# Reshaping an antibody's interface with a copper chaperone

The target is a copper chaperone from Burkholderiaceae, or possibly one domain of it: MEFLLDHALDDEAARAVKHEIWRVDPDAKVQIDRATSRVTVDSWLFPEEFVVAFEDAGFTVRINDH

The starting antibody Fv, numbered sequentially along each chain, is: VH: EVQLVESGGGLVQPGGSLRLSCAASGFTISNSYIHWVRQSPGKGLEWVARIYPNVGITRYADSVKGRFTISADTSKNTAYLQMNSLRAEDTAIYYCSRTYRSEDKRIDYWGQGTLVTVSS VL: DIQMTQSPILLSASVGDRVTITCRASQDIKNYLAWYQQRTNGSPRLLIYSASNLQSGVPSRFSGSRSGTDFTLTISSLQPEDIADYYCQQYFTSLYTFGAGTKVEIK

A model of the two together, with the target as the first chain:
Amino acid sequence: MEFLLDHALDDEAARAVKHEIWRVDPDAKVQIDRATSRVTVDSWLFPEEFVVAFEDAGFTVRINDH
Amino acid sequence: EVQLVESGGGLVQPGGSLRLSCAASGFTISNSYIHWVRQSPGKGLEWVARIYPNVGITRYADSVKGRFTISADTSKNTAYLQMNSLRAEDTAIYYCSRTYRSEDKRIDYWGQGTLVTVSS
Amino acid sequence: DIQMTQSPILLSASVGDRVTITCRASQDIKNYLAWYQQRTNGSPRLLIYSASNLQSGVPSRFSGSRSGTDFTLTISSLQPEDIADYYCQQYFTSLYTFGAGTKVEIK
Repeated sequence: MEFLLDHALDDEAARAVKHEIWRVDPDAKVQIDRATSRVTVDSWLFPEEFVVAFEDAGFTVRINDH
Repeated sequence: EVQLVESGGGLVQPGGSLRLSCAASGFTISNSYIHWVRQSPGKGLEWVARIYPNVGITRYADSVKGRFTISADTSKNTAYLQMNSLRAEDTAIYYCSRTYRSEDKRIDYWGQGTLVTVSS
Repeated sequence: DIQMTQSPILLSASVGDRVTITCRASQDIKNYLAWYQQRTNGSPRLLIYSASNLQSGVPSRFSGSRSGTDFTLTISSLQPEDIADYYCQQYFTSLYTFGAGTKVEIK
């Protein structure tokens, strides 16, 4: 599943996003493309479960894969 | 052995309230979605609500939003459905079911159901 | 919401017949389609997941297939214990929806 964030990630924001994703699914695999503000999450959960994680990290998100 | 046991069904008047319980055994509910799905002669099977108990994230069908609340107590391995402002069209058998951690998001197990009758 | 249109509503067949039940999704759901059996006074039982994968413990006479948004459950040789209601269900989205069901009976 892929998410598009509303602004760029610095190192601190990237760590915060990964931490919040792993609170939701500790086995999720996370890839961050900071150049395009895209986050890829490999998880068994629906994408909506991770929207809270991005919002808690201070981002507005768009789910890019339905 | 996986078991889901629903309880709390009964006869209630329109506008009344009822709380259903789903006691799980043979697995930990924090590793699953827990759903309520109801079945009525008029509407067949209808998904009602789900919870991801690990973080408490919930979803509801439009027909029950604002009236029903799903919750979970992971220490008791139990999920609940609080049903308020009940209507005749809520009359159904209510099944507890699960989506367990897997490669897809299928429902793989259902309880035996509990009957809710809303009638004046 | 994704609508699941199931047909026929009622199917009468003889023991040994090949039985086919169809389900059509109102939009692309890829392979995220399950089939359930429900016998009288029973709970739904998973038969097929991912459109064509047989659940463990389900007899091999049951099979599922997909063509675009059209899905098919097939019973190759109907047995008396297969008298039940059958439901399709999409799990492509988090708002699960079911077909209206097909009642299978012996004529």

Every structure here is predicted, and every effect comes from comparing computed interfaces rather than from measurement.

## Heavy-chain loops and the target's acidic residues

It would seem that heavy-chain p.Val55Arg + p.Arg59Lys leaves predicted affinity lower than at the start. Val55 only grazes target Arg23 and Val24. Arg55 rests against Val24 and forms a salt bridge with target Asp56, but also brings its positive charge near Arg23. Lys59 makes a salt bridge with target Glu48 in place of Arg59's packing and backbone hydrogen bond. Repulsion may outweigh the new ion pairs, though neither swap is tested alone. The starting antibody remains the working design.

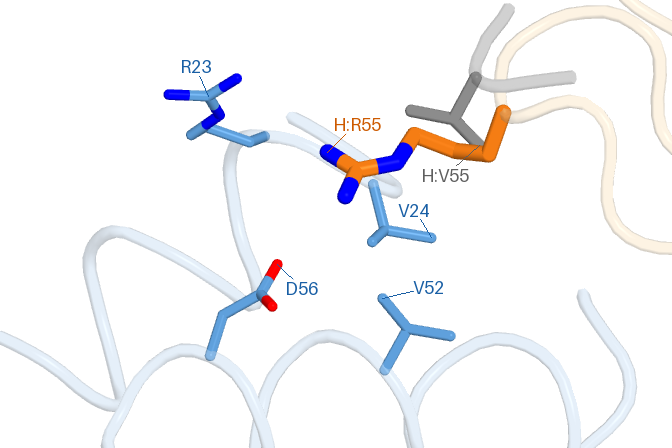
Heavy-chain p.Val55Arg, with the old side chain gray, the new one orange, and target Arg23, Val24, Val52 and Asp56 blue. Dashes in these pictures mark polar contacts in a single prediction; the text counts only contacts that most of the models share.

The variant carrying heavy-chain p.Arg50Lys + p.Arg101Leu underperforms the working design in modelled binding. Lys50 keeps the arginine's contacts with target Phe46 and Glu49 and adds a salt bridge to Glu48. Leu101, however, gives up salt bridges to target Asp25 and Asp27 and hardly reaches Trp44. Losing that charge pairing is the likelier cost.

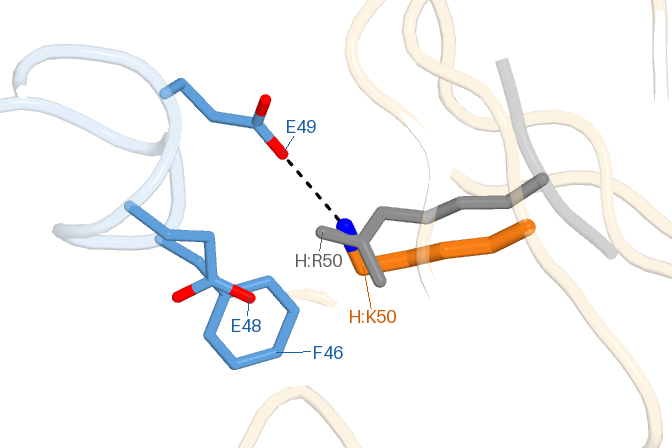
Heavy-chain p.Arg50Lys beside target Phe46, Glu48 and Glu49.

Following heavy-chain p.Arg50Asn + p.Tyr52Trp, predicted binding is reduced. In the working design, Arg50 pairs with target Glu49, while Tyr52 lies against target Val24, Trp44 and Leu45. Asparagine removes a charge and tryptophan adds bulk, but the variant cannot be placed reliably, so its contacts are unknown.

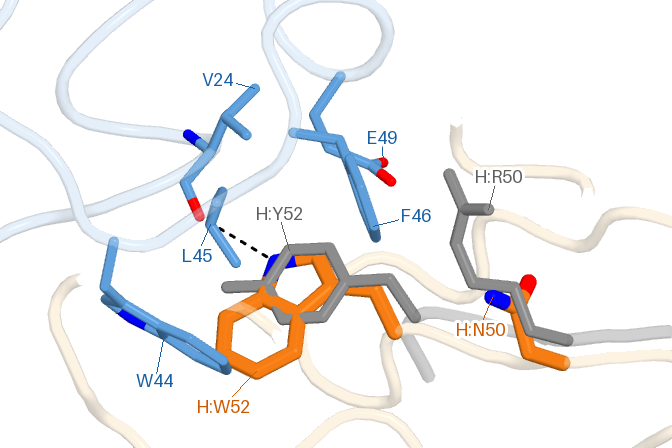
Heavy-chain p.Arg50Asn + p.Tyr52Trp with target Val24, Trp44, Leu45, Phe46 and Glu49.

## The light-chain edge

Swap in light-chain p.Phe92Glu + p.Thr93Trp and the antibody is expected to bind much like the working design. Glu92 leans on target His66 as Phe92 does, and position 93 trades a faint touch on target Phe46 for packing on His66. This edge appears tolerant of quite different side chains. Neither swap is kept.

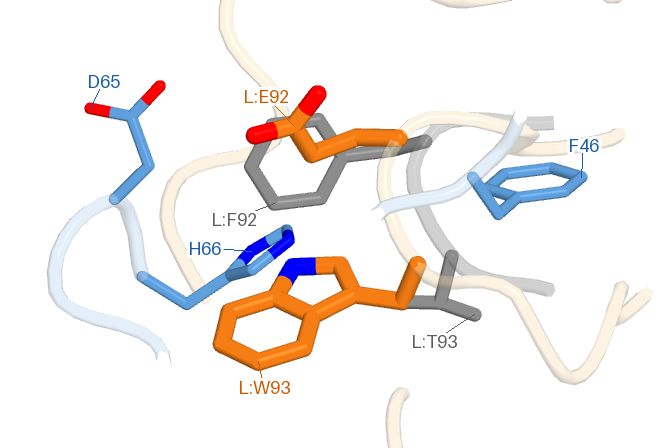
Light-chain p.Phe92Glu + p.Thr93Trp near target Phe46, Asp65 and His66.

Benchmarked against the working design, the light-chain p.Phe92Asn + p.Tyr96Phe variant ranks higher for predicted binding. Position 92 lets go of target His66 and finds no lasting partner, while Phe96 preserves the tyrosine's packing on target Phe46. Dropping a hydroxyl may suit that nonpolar neighbor, but the contacts do not establish which swap helps. Both enter the working design.

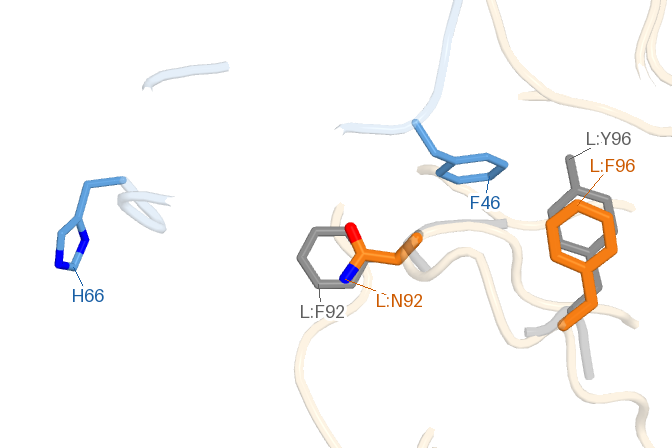
Light-chain p.Phe92Asn + p.Tyr96Phe with target Phe46 and His66.

## Around the target's Trp44–Phe46 loop

Introduce heavy-chain p.Tyr52Asp + light-chain p.Ser94Asn and what you get is a steep decline in computed binding. Before the swaps, Tyr52 covers a hydrophobic patch, and Ser94 touches target Phe46 while hydrogen bonding to Glu48. No dependable pose emerges afterward. A charged aspartate is plausibly a poor match for that patch, though the larger side chain at 94 may contribute.

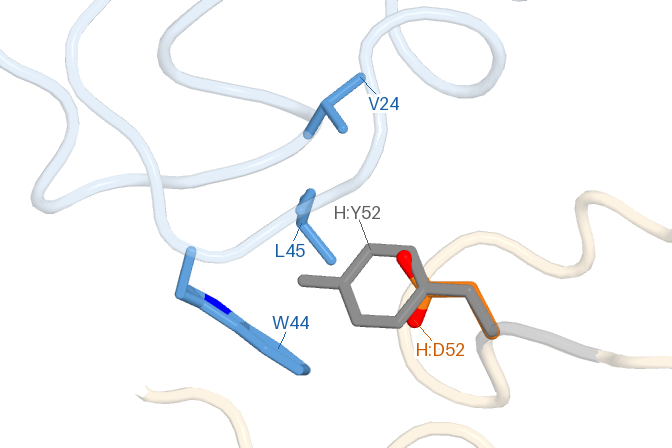
Heavy-chain p.Tyr52Asp laid onto the earlier design's pose, with target Val24, Trp44 and Leu45.

It would seem that heavy-chain p.Tyr33Phe + p.Lys105Leu leaves modelled affinity far lower. Tyr33 nestles against target Trp44, Leu45, Phe46 and Glu49, hydrogen bonding to Glu49 and the Phe46 backbone. Lys105 lies along target Leu45 and Phe46. The variant's placement is uncertain, but phenylalanine lacks the hydroxyl for those bonds, a possible cause that cannot be separated from losing the lysine.

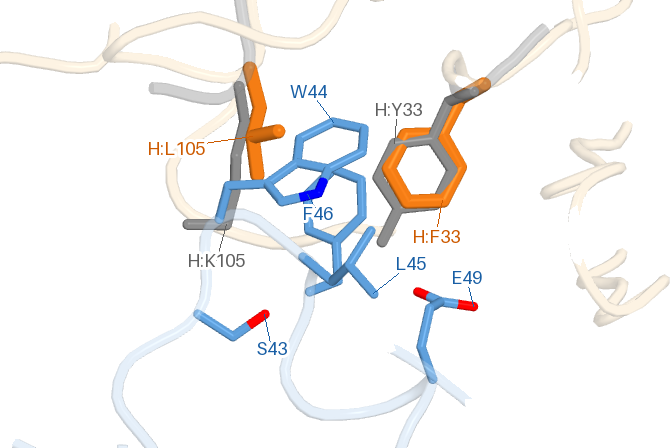
Heavy-chain p.Tyr33Phe + p.Lys105Leu around target Ser43, Trp44, Leu45, Phe46 and Glu49.

The variant carrying heavy-chain p.Tyr52Ile roughly matches the working design in predicted binding. Ile52 keeps contact with target Leu45 and reaches Glu49, but lacks the tyrosine's packing on Val24 and Trp44 and its hydrogen bond to the Val24 backbone. Other contacts also lapse, including heavy-chain Arg101's salt bridge to target Asp25. Why these losses cost so little is unclear, although a hydrophobic side chain may be enough here. Tyr52 stays.

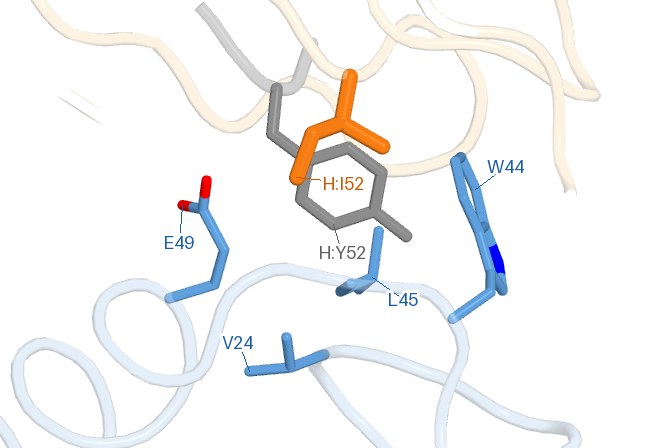
Heavy-chain p.Tyr52Ile among target Val24, Trp44, Leu45 and Glu49.

## From the rim to the center

Following heavy-chain p.Asn54His, computed binding is enhanced. Asn54 merely brushes target Arg23 and Val24, whereas His54 hydrogen bonds to the Arg23 backbone. Nearby, heavy-chain Tyr52 gains packing on target Glu49, and heavy-chain Arg59 gains a salt bridge to target Glu48. This lone swap earns the credit, perhaps because histidine carries a hydrogen-bonding group farther out than asparagine does. His54 joins the working design.

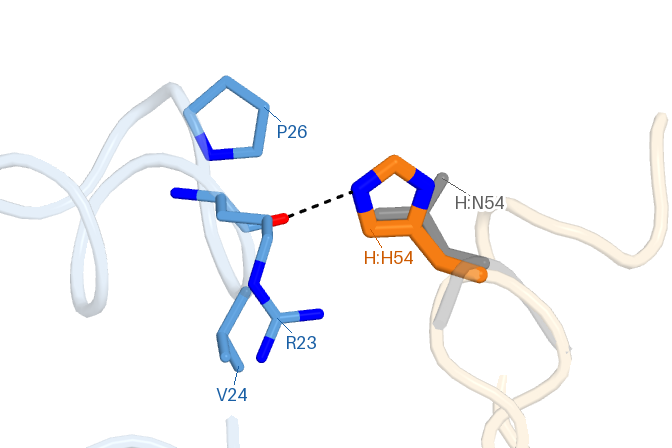
Heavy-chain p.Asn54His next to target Arg23, Val24 and Pro26.

Swap in heavy-chain p.Tyr33Arg + p.Ser102Asn and the antibody ends up a much weaker binder in the prediction. Arg33 still lies against the target's Trp44–Phe46 loop, forms a salt bridge with Glu49, and moves the backbone hydrogen bond from Phe46 to Trp44. Asn102 bonds to target Asp27, where serine only skims Trp44. These favorable-looking contacts do not explain the drop. Burying a flexible, charged arginine in place of a rigid ring may be costly.

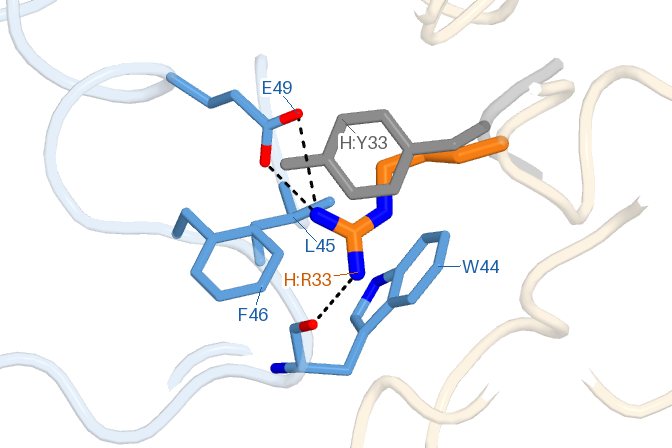
Heavy-chain p.Tyr33Arg against target Trp44, Leu45, Phe46 and Glu49.

Benchmarked against the working design, the heavy-chain p.Asn31Thr + light-chain p.Ser94Ala variant ranks lower for modelled binding. Position 31 scarcely meets target Trp44 with either side chain. Ala94 still touches target Phe46 but cannot make serine's hydrogen bond to Glu48, which also loses its salt bridge with heavy-chain Arg59. The missing hydroxyl is therefore the more likely cause.

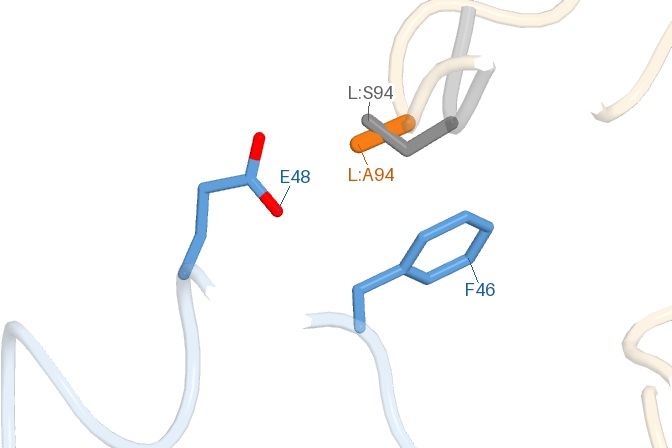
Light-chain p.Ser94Ala beside target Phe46 and Glu48.

Introduce heavy-chain p.Arg50His + p.Lys105Met and what you get is a sharp fall in expected binding. In the working design, Arg50 pairs with target Glu49, and Lys105 hydrogen bonds to the target's Trp44 backbone. Histidine is shorter than arginine and mostly neutral, and methionine lacks lysine's amino group. Removing both charges near an acidic surface probably hurts, but there is no trustworthy pose to confirm it.

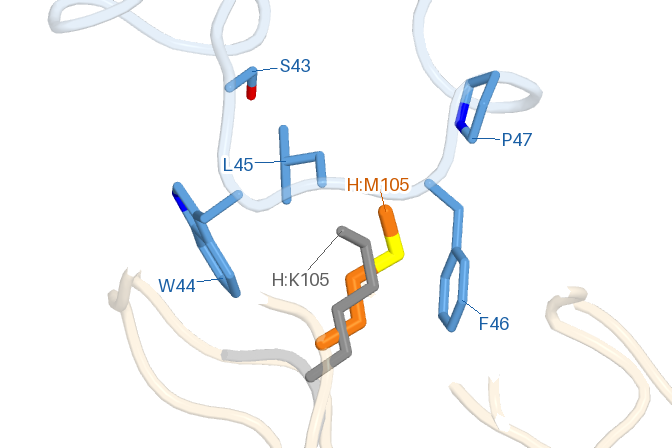
Heavy-chain p.Lys105Met along target Ser43 through Pro47.

## CDR-H2 and its neighbors

It would seem that heavy-chain p.Val55Thr + p.Ile57Thr leaves predicted affinity higher. Thr55 settles against target Val24, which valine only grazes. Thr57 retains isoleucine's contact with target Glu49 but releases Val52. Small polar side chains may suit this rim, although the two effects are not separated. Both threonines are carried forward.

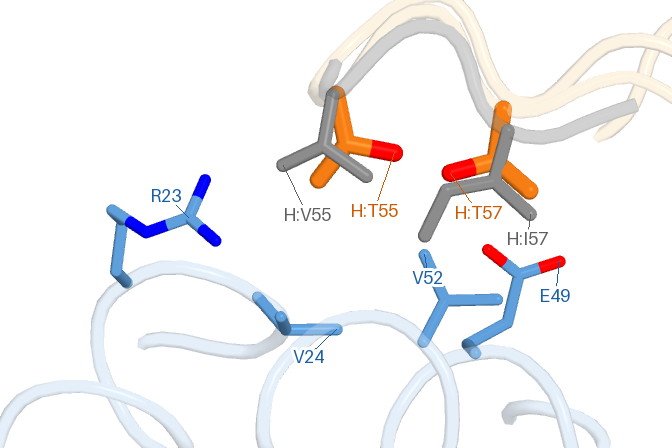
Heavy-chain p.Val55Thr + p.Ile57Thr with target Arg23, Val24, Glu49 and Val52.

The variant carrying heavy-chain p.Ser32Phe + p.Thr55Gly greatly underperforms the working design in computed binding. Ser32's slight touch on target Trp44 and Thr55's packing on target Val24 disappear, with no stable replacements. The pose shifts: heavy-chain Tyr33 leaves target Trp44 and Leu45, and heavy-chain Tyr52 loses its bond to the Val24 backbone. New contacts elsewhere evidently do not compensate. Either phenylalanine's bulk or glycine's flexibility could unsettle the loops.

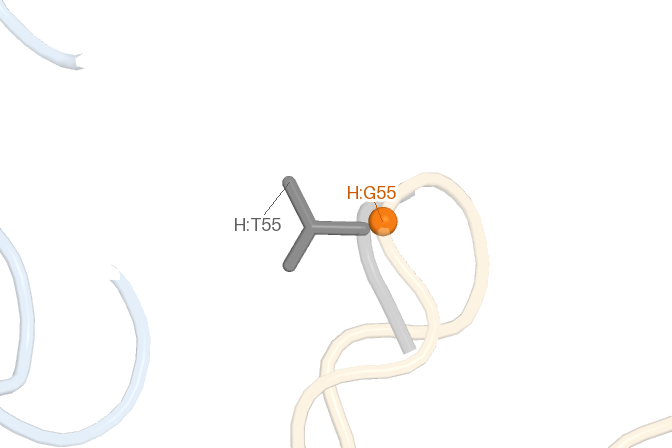
Heavy-chain p.Thr55Gly, with the old binder laid onto the new pose and no target residue near enough to draw.

Following heavy-chain p.Thr55Ile, predicted binding is essentially unaltered. Isoleucine sits against target Val24 as threonine does, suggesting that a branched side chain serves here with or without a hydroxyl. The working design keeps Thr55.

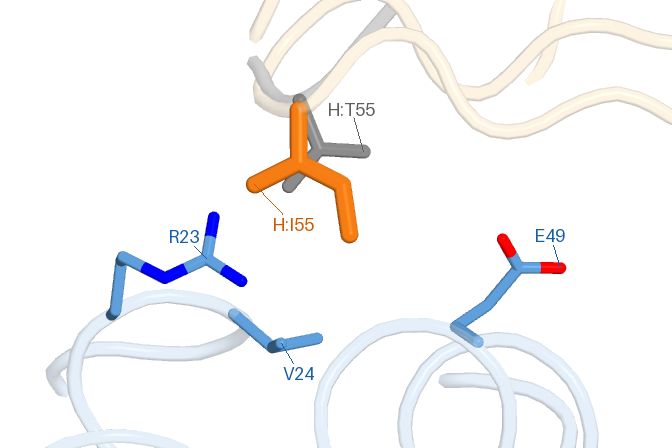
Heavy-chain p.Thr55Ile near target Arg23, Val24 and Glu49.

## The interface as a whole

The best design combines heavy-chain p.Asn54His + p.Val55Thr + p.Ile57Thr with light-chain p.Phe92Asn + p.Tyr96Phe. Its interface is modelled with confidence, and its predicted binding is far better than that of the starting antibody.

Its sequence is: VH: EVQLVESGGGLVQPGGSLRLSCAASGFTISNSYIHWVRQSPGKGLEWVARIYPHTGTTRYADSVKGRFTISADTSKNTAYLQMNSLRAEDTAIYYCSRTYRSEDKRIDYWGQGTLVTVSS VL: DIQMTQSPILLSASVGDRVTITCRASQDIKNYLAWYQQRTNGSPRLLIYSASNLQSGVPSRFSGSRSGTDFTLTISSLQPEDIADYYCQQYNTSLFTFGAGTKVEIK

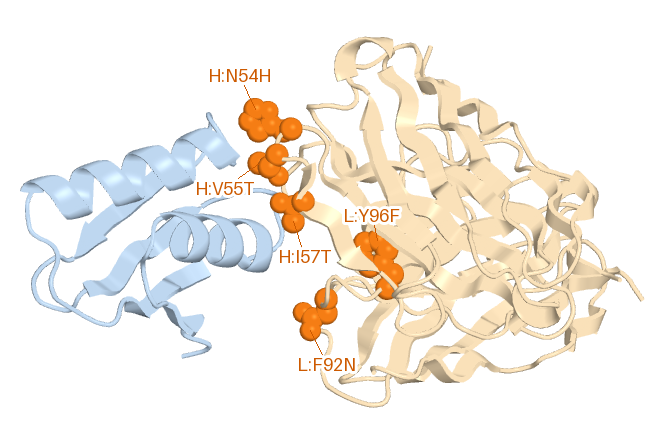
The final complex, with the target pale blue, the binder pale orange and side chains that differ from the start as orange spheres.

The predictions favor a binder that surrounds the target's hydrophobic Trp44–Phe46 loop. Heavy-chain Tyr33 supplies a ring and hydrogen bonds, supported by heavy-chain Lys105, light-chain Phe96, and tyrosine or isoleucine at heavy-chain position 52. Around this core, they favor positive charges facing the target's acids: heavy-chain Arg50 and Arg59 toward Glu48 and Glu49, and heavy-chain Arg101 toward Asp25 and Asp27. Light-chain Ser94 offers target Glu48 a small hydrogen-bond donor.

At the heavy-chain rim, the preferred choices are His54 for the target's Arg23 backbone, threonine or isoleucine at 55, and threonine at 57. The predictions discourage charge at heavy-chain positions 33, 52 and 55, removal of the basic residues or the central hydroxyls, and bulk at heavy-chain 32 combined with glycine at 55. Those cautions all come from paired swaps, so each residue's share remains an inference.